# Fitting a helical minibinder to a RusA-like nuclease

The target is a RusA-like crossover junction endodeoxyribonuclease from Actinomyces, or possibly one domain of it. Its binding site is an arginine-rich helical surface, bordered by a strand and a loop with exposed hydrophobic side chains.

Target sequence: MTTNAITTGAGVLVWEAPMRLAAADVLTGNGRDGRREKIRKTRAIRTVAEATARYRRAPHLHRARIVIGVDYPDRRRRDIHNLHWTVKPLVDGLTRAGLLPDDDDRHLDGITLQPSGRLSPKILGQRTYTFHIHVYQEPQP

Starting binder: NPLKAMYQRKAAKHGRRIKELERLLDEEYNSKKSTIKKMNELLTELVIVIAMKRSMENKVDAMN

In silico complex, binder last:
Amino acid sequence: MTTNAITTGAGVLVWEAPMRLAAADVLTGNGRDGRREKIRKTRAIRTVAEATARYRRAPHLHRARIVIGVDYPDRRRRDIHNLHWTVKPLVDGLTRAGLLPDDDDRHLDGITLQPSGRLSPKILGQRTYTFHIHVYQEPQP
Amino acid sequence: NPLKAMYQRKAAKHGRRIKELERLLDEEYNSKKSTIKKMNELLTELVIVIAMKRSMENKVDAMN
């Protein structure tokens, strides 16, 4: 019953796009990367997200809720919560393209990560993740 | 160092491909015949070439 009340506040899907990342550019927070490499990955993620939003014509919204389905490169068990390290610069990139006026929590109602149940392909010999971005515009009072 | 120079040349080649992909993205974006499929293909190649350039740059950095 309470779940239905939360669902009624979910809003309308207004934009969606796939965003691929080379597996080597994904941040998981496991501490294996040095500071320089973390900075490089963060910049790469932000750049790809910004390009995706620009070229796929993302809308300009005051508030949004974001749901991301994840295709992994293989069937190995993973903790999806580790991908929040990638989600931060991903959302920063979307914001830089104009999806939201600012990248703070006043404009973002929530981010949900969930596995999609599909695998991401190798492309030009590179293992990849695919992030299926779904953006919902919440109802305004 | 000939090996370092080779990696630097490969990184530069990837850099030029990245710039070409950005131009192709702009062309597709402005095209009357633009498709979502083609746009996603260009964005995907951009991702991969960025990773390839980084790989070459990392090899150069490792040779200090």

The 64-residue binder meets this site with two helices. Helix 1 lies against target Tyr55, while helix 2 runs from target Arg56, past Val48, to Arg40. Each step alters the best design so far, called the baseline, and is compared with it. All structures and outcomes here come from computation, not from measurements of binding.

## Step 1: Tyr29Val

Binder Tyr29, on helix 1, rests against target Tyr55 and Arg57 and hydrogen bonds to the arginine. With valine in its place, predicted binding is far weaker, and the baseline stays. The variant cannot be placed reliably on the target, which suggests that this baseline depends on the tyrosine's larger surface or its hydroxyl.

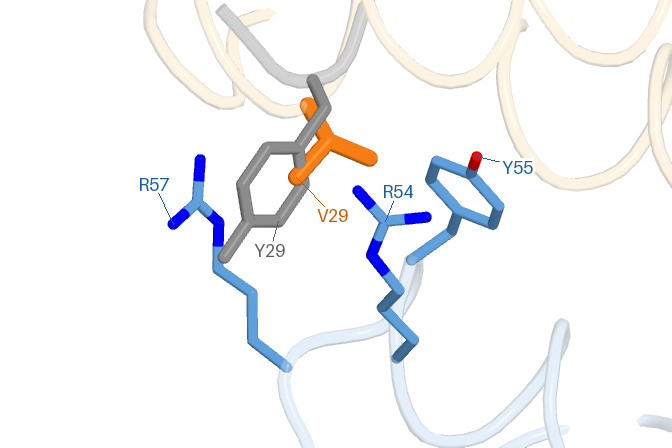
Tyr29Val, overlaid on the earlier pose near target Arg54, Tyr55 and Arg57, with the old side chain gray, the new one orange and target residues blue. In every panel, a dashed line is a polar contact in that particular model; the text follows the consensus of the predictions, so the two can differ.

## Step 2: Ile50Leu and Glu57Gln

On helix 2, Ile50 only grazes target Ala44 and Val48, and Glu57 just reaches target Arg40. Substituting both improves predicted binding, and the pair enters the baseline.

Neither new side chain holds a lasting contact. Elsewhere, binder Met52 meets target Leu124, and binder Asn58 loses its hydrogen bond to target Arg40. These shifts do not clearly explain the gain.

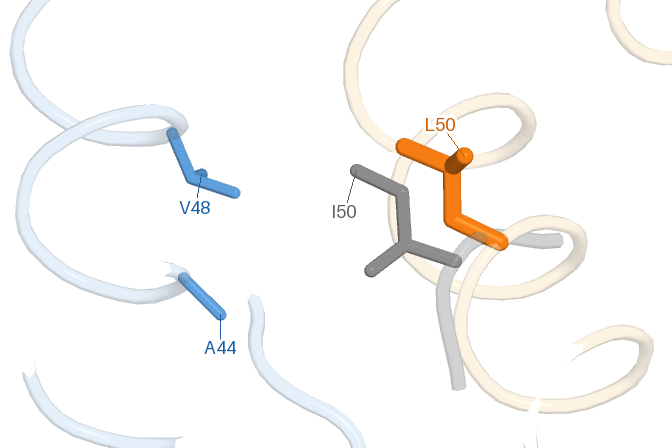
Ile50Leu beside target Ala44 and Val48.

## Step 3: Gln57Glu

Binder Gln57, which has no regular partner on the target, returns to glutamate. Predicted binding is essentially unchanged, so glutamine stays. The glutamate finds no stable contact either, which points to Leu50 as the likelier source of the previous gain.

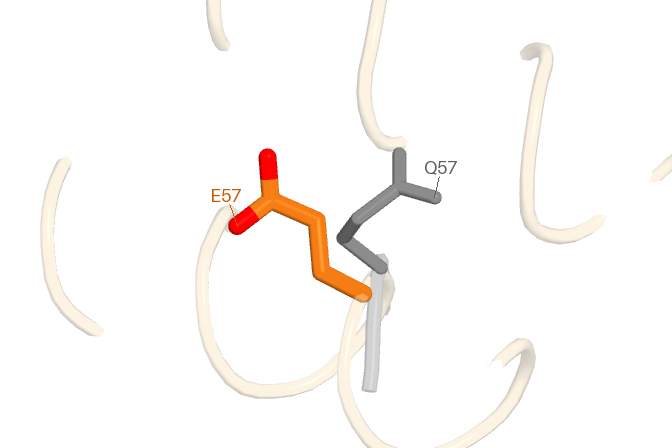
Gln57Glu, with no target residue near enough to draw.

## Step 4: Asp26His and Arg54Met

Binder Asp26, on helix 1, hydrogen bonds to target Tyr55. Binder Arg54, on helix 2, forms salt bridges with target Asp25 and Glu37, though it sits near the similarly charged target Arg40. Computed binding goes down sharply when both are replaced, and the pair is dropped.

No dependable bound arrangement emerges. Losing polar contacts on both helices is a plausible cause, but the two effects cannot be separated.

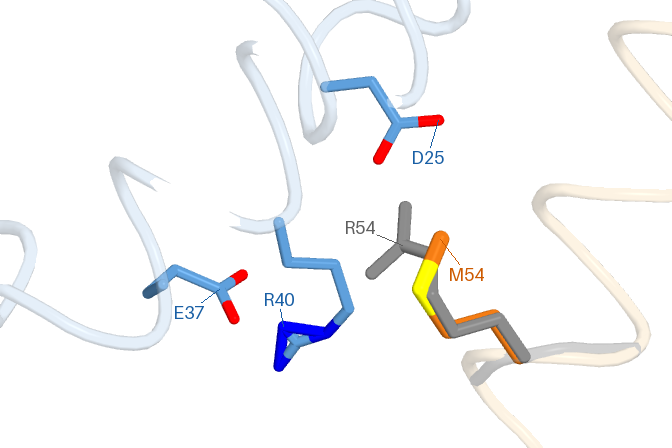
Arg54Met, overlaid on the earlier pose among target Asp25, Glu37 and Arg40.

## Step 5: Val47Ala

Binder Val47, midway along helix 2, presses against target Leu21 and Val48. Predicted binding is stronger with alanine, which joins the baseline.

Ala47 still touches target Val48. Binder Asp26 now leans on target Tyr55, binder Asn58 hydrogen bonds to target Glu37 and Arg40, and binder Arg54 is no longer close to that arginine's charge. A smaller side chain may let the whole helix settle more comfortably.

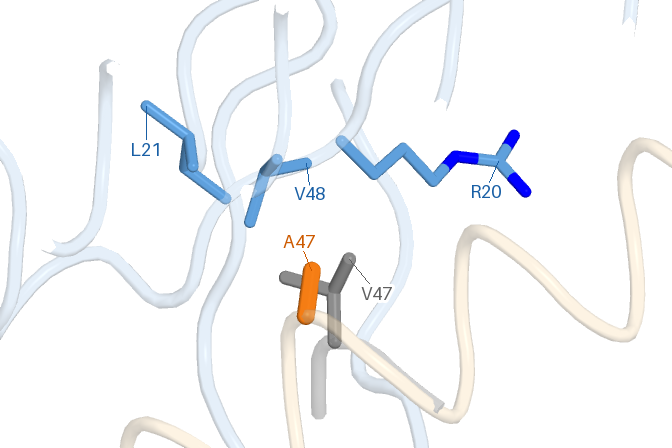
Val47Ala near target Arg20, Leu21 and Val48.

## Step 6: Tyr29Val and Asp61Gly

Binder Tyr29 still sits against target Tyr55 and Arg57, while Asp61, near the end of helix 2, makes a salt bridge with target Arg40. Together the substitutions greatly reduce predicted binding, and neither is kept.

Val29 retains contact with target Tyr55 and a backbone hydrogen bond to Arg57, but loses the tyrosine's other interactions with that arginine. Gly61 has no lasting partner. Loosening both ends of the interface probably accounts for the drop, in unknown proportions.

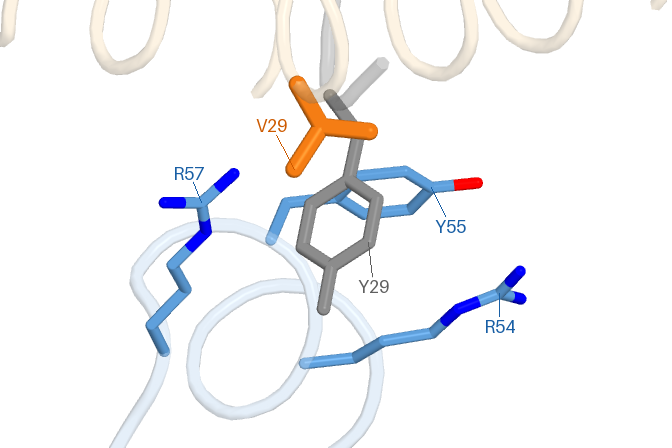
Tyr29Val beside target Arg54, Tyr55 and Arg57.

## Step 7: Asn40Asp and Asn58Gln

On helix 2, Asn40 touches target Pro18 and hydrogen bonds to target Arg56, while Asn58 hydrogen bonds to target Glu37 and Arg40. Computed binding holds about level after these substitutions, leaving the baseline in place.

Asp40 gains a salt bridge with target Arg56. However, Gln58 merely rests on target Glu37, and binder Ile48 loses touch with target Ile123. The changes may cancel, or each may matter little.

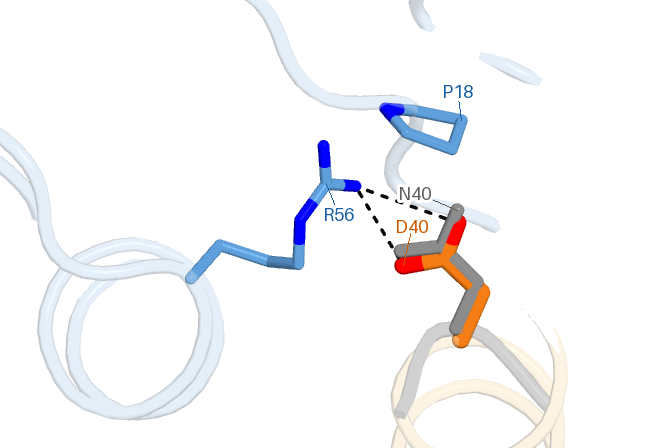
Asn40Asp with target Pro18 and Arg56.

## Step 8: Glu22Phe and Arg54Asn

Glu22, on helix 1, hardly reaches target Tyr55. Binder Arg54 pairs with target Asp25 and lies against target Arg40. Predicted binding is improved by the two substitutions, and both carry forward.

Phe22 packs against target Tyr55, although binder Leu43 loses contact with that ring. Asn54 hydrogen bonds to target Asp25 and the backbone of target Arg40. Binder Leu50 now reaches target Thr47, and new hydrogen bonds join binder Ala51 (through backbone) to target Asp25 and binder Gln57 to target Arg40. Aromatic packing could help, as could removing a positive charge beside an arginine, but neither substitution is tested alone.

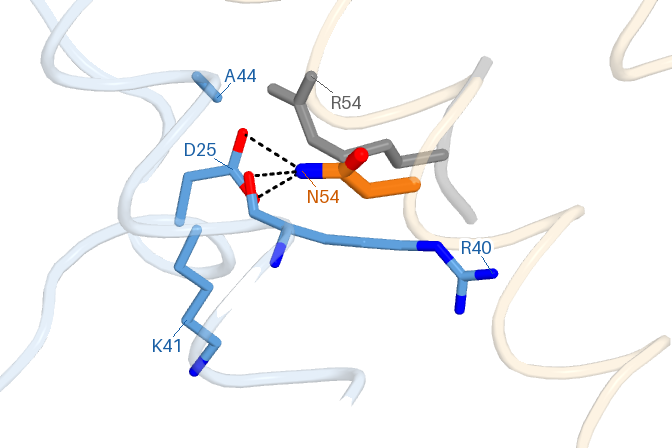
Arg54Asn among target Asp25, Arg40, Lys41 and Ala44.

## Step 9: Asp26Met and Ala47Leu

Binder Asp26 now forms a salt bridge with target Arg54 and a hydrogen bond to target Tyr55. Binder Ala47 nestles against target Leu21 and Val48. This variant's predicted binding is much weaker, so the baseline stands.

Its position on the target is uncertain. Methionine cannot reproduce the aspartate's polar contacts, and leucine may crowd a spot where alanine outperforms valine. Either or both could be responsible.

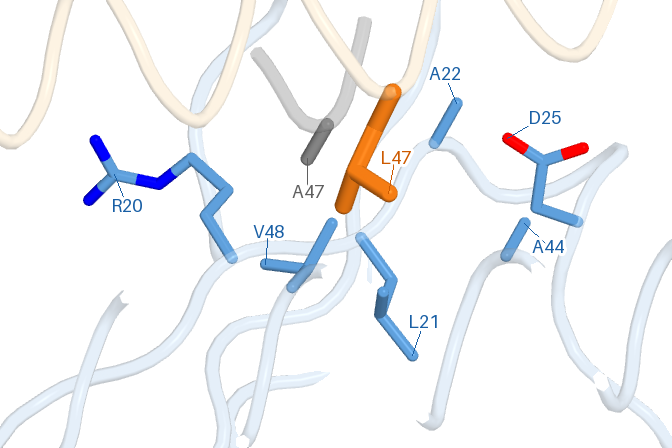
Ala47Leu amid target Arg20, Leu21, Ala22, Asp25, Ala44 and Val48.

## Step 10: Leu25Pro

Binder Leu25 lies against target Tyr55 from within helix 1. Computed binding goes down steeply with proline, which is not retained.

Pro25 makes no stable contact, and binder Asp26 and Tyr29 also let go of target Tyr55. Proline lacks the backbone amide hydrogen that helices rely on, so it probably distorts this segment and displaces its neighbors.

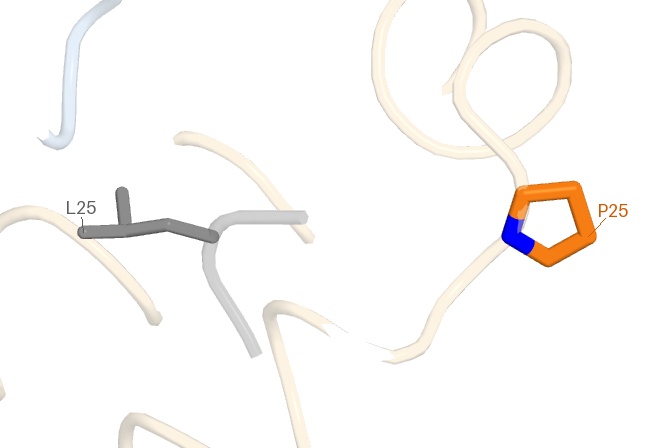
Leu25Pro, with the old binder overlaid on the new pose and no target residue near enough to draw.

## Step 11: Tyr29Val and Asn40Asp

Binder Tyr29 contacts target Tyr55 and Arg57, and binder Asn40 contacts target Pro18 and Arg56. With both replaced, predicted binding is roughly unchanged, and the baseline remains.

Val29 touches both of the tyrosine's partners and keeps the backbone hydrogen bond. Asp40 forms a salt bridge with target Arg56, which binder Ile36 no longer touches. Unlike in steps 1 and 6, valine is tolerated. The salt bridge may compensate, or the substitutions from step 8 may make the tyrosine less necessary.

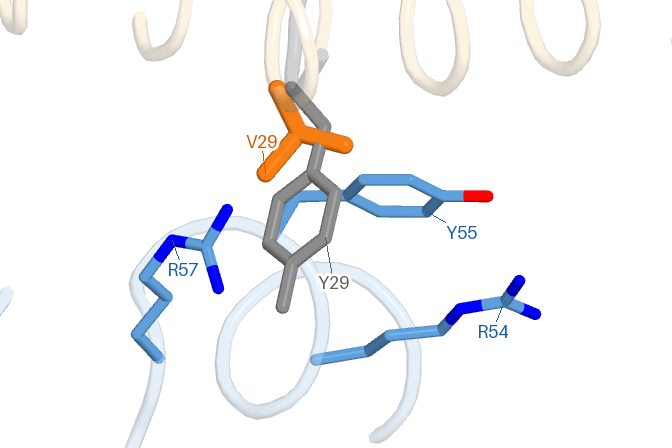
Tyr29Val near target Arg54, Tyr55 and Arg57.

## Step 12: Met39Ile and Asn40Asp

Met39, on helix 2, lies across target Tyr55 and Arg56, and its neighbor Asn40 hydrogen bonds to that arginine. The substitutions make little difference to computed binding and are set aside.

Ile39 keeps the methionine's partners, Asp40 again forms its salt bridge, and binder Phe22 extends to target Thr47 and Ala51. Another hydrophobic side chain seems able to do the methionine's job.

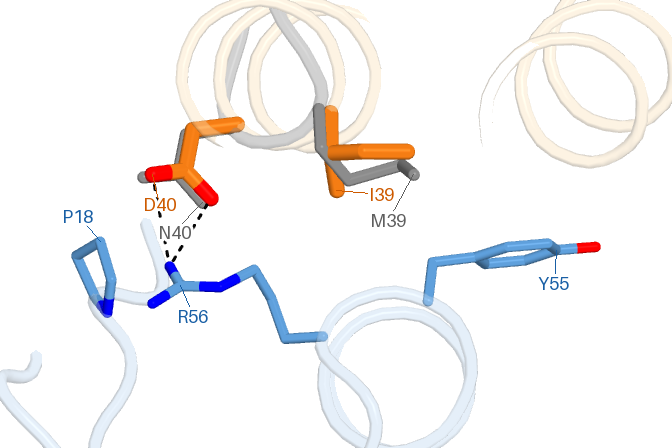
Met39Ile and Asn40Asp beside target Pro18, Tyr55 and Arg56.

## Step 13: Met52Arg and Asp61Ser

Binder Met52 skims target Leu124 and Gln126 in the loop, while binder Asp61 has salt bridges with target Arg36 and Arg40. Predicted binding stays much the same, and the pair is not adopted.

Arg52 hydrogen bonds to the backbone of target Leu124. Ser61 hydrogen bonds to target Arg40, while binder Gln57 stops doing so. The new bonds may offset the lost salt bridges.

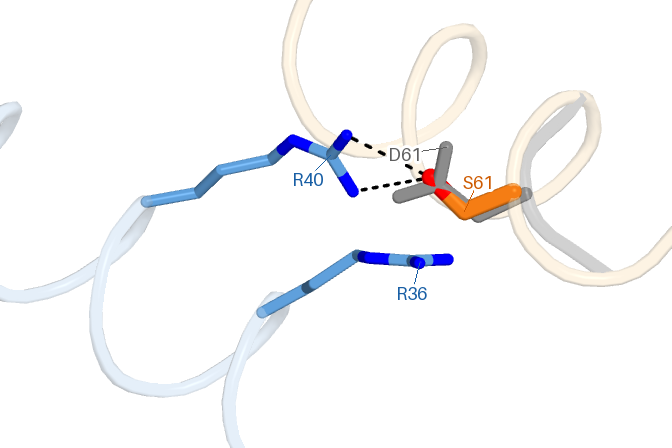
Asp61Ser with target Arg36 and Arg40.

## Step 14: Asn58Gln

Binder Asn58 touches target Glu37 and hydrogen bonds to target Arg40. Lengthening it to glutamine leaves predicted binding about unchanged, so asparagine stays. Gln58 hydrogen bonds to target Glu37 instead, apparently an even trade.

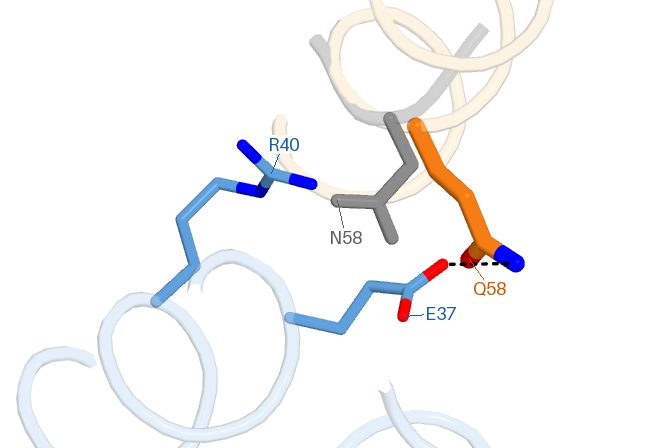
Asn58Gln beside target Glu37 and Arg40.

## Step 15: Met39Val and Asn40Glu

Binder Met39 and Asn40 both contact target Arg56, and also touch target Tyr55 and Pro18, respectively. Computed binding barely moves with valine and glutamate, and the baseline is kept.

Val39 preserves the packing, and Glu40 forms a salt bridge with target Arg56. Binder Phe22 picks up target Thr47, while binder Asp61 loses target Arg36. Again, an acid at binder position 40 brings no evident advantage.

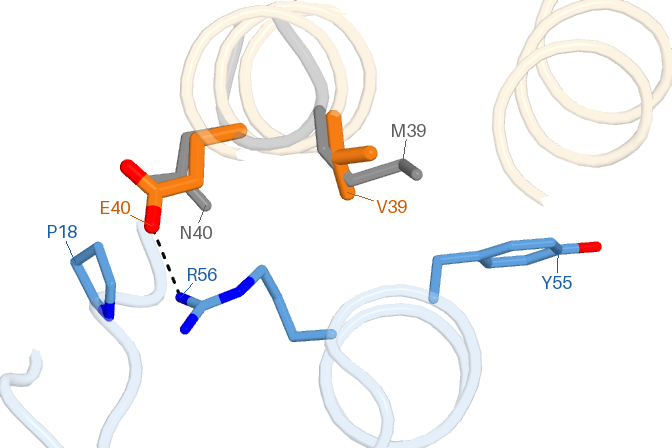
Met39Val and Asn40Glu near target Pro18, Tyr55 and Arg56.

## Step 16: Asp26Glu and Ile48Met

Binder Asp26 engages target Arg54 and Tyr55, and binder Ile48 rests on target Ile123, Leu124 and Gln126. The longer side chains give similar predicted binding and are not carried forward.

Glu26 reproduces the aspartate's interactions. Met48 keeps the loop contacts, adds a backbone hydrogen bond to target Gln126, and reaches target Leu21, Ala22 and Thr128, while binder Ile36 loses target Arg56. That loss, or the cost of ordering flexible side chains, may offset the wider contact.

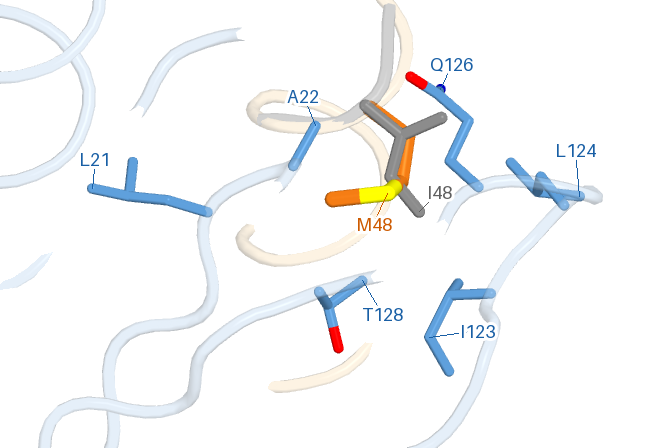
Ile48Met among target Leu21, Ala22, Ile123, Leu124, Gln126 and Thr128.

## The best design

The baseline from step 8 ranks best, with far stronger predicted binding than the start. It carries Glu22Phe, Val47Ala, Ile50Leu, Arg54Asn and Glu57Gln.

Final binder: NPLKAMYQRKAAKHGRRIKELFRLLDEEYNSKKSTIKKMNELLTELAIVLAMKNSMQNKVDAMN

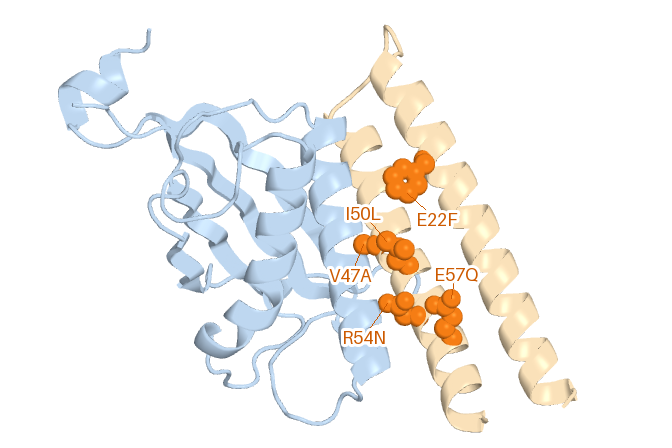
The final complex, with the target pale blue, the binder pale orange and side chains that differ from the start as orange spheres.

## What this target wants

Around target Tyr55, the predictions favor an intact helix 1 and hydrophobic packing from binder Phe22, Leu25, Tyr29 and Met39. Isoleucine or valine also serves at 39, while tyrosine is the safer choice at 29. Binder position 26 suits an acid that can reach both target Arg54 and Tyr55.

In the middle of helix 2, they favor a small alanine at 47, facing target Leu21 and Val48, with leucine at 50 and a hydrophobic residue at 48 against the target's loop.

Near target Asp25 and Arg40, they favor polar partners: a neutral asparagine at binder position 54, an amide at 58, and aspartate or possibly serine at 61. Binder position 40 accepts asparagine or either acid opposite target Arg56.

The predictions argue most directly against proline at binder position 25. Bulk at 47, loss of the acid at 26, methionine at 54 and glycine at 61 also warrant caution, although the large losses they accompany all involve a second substitution.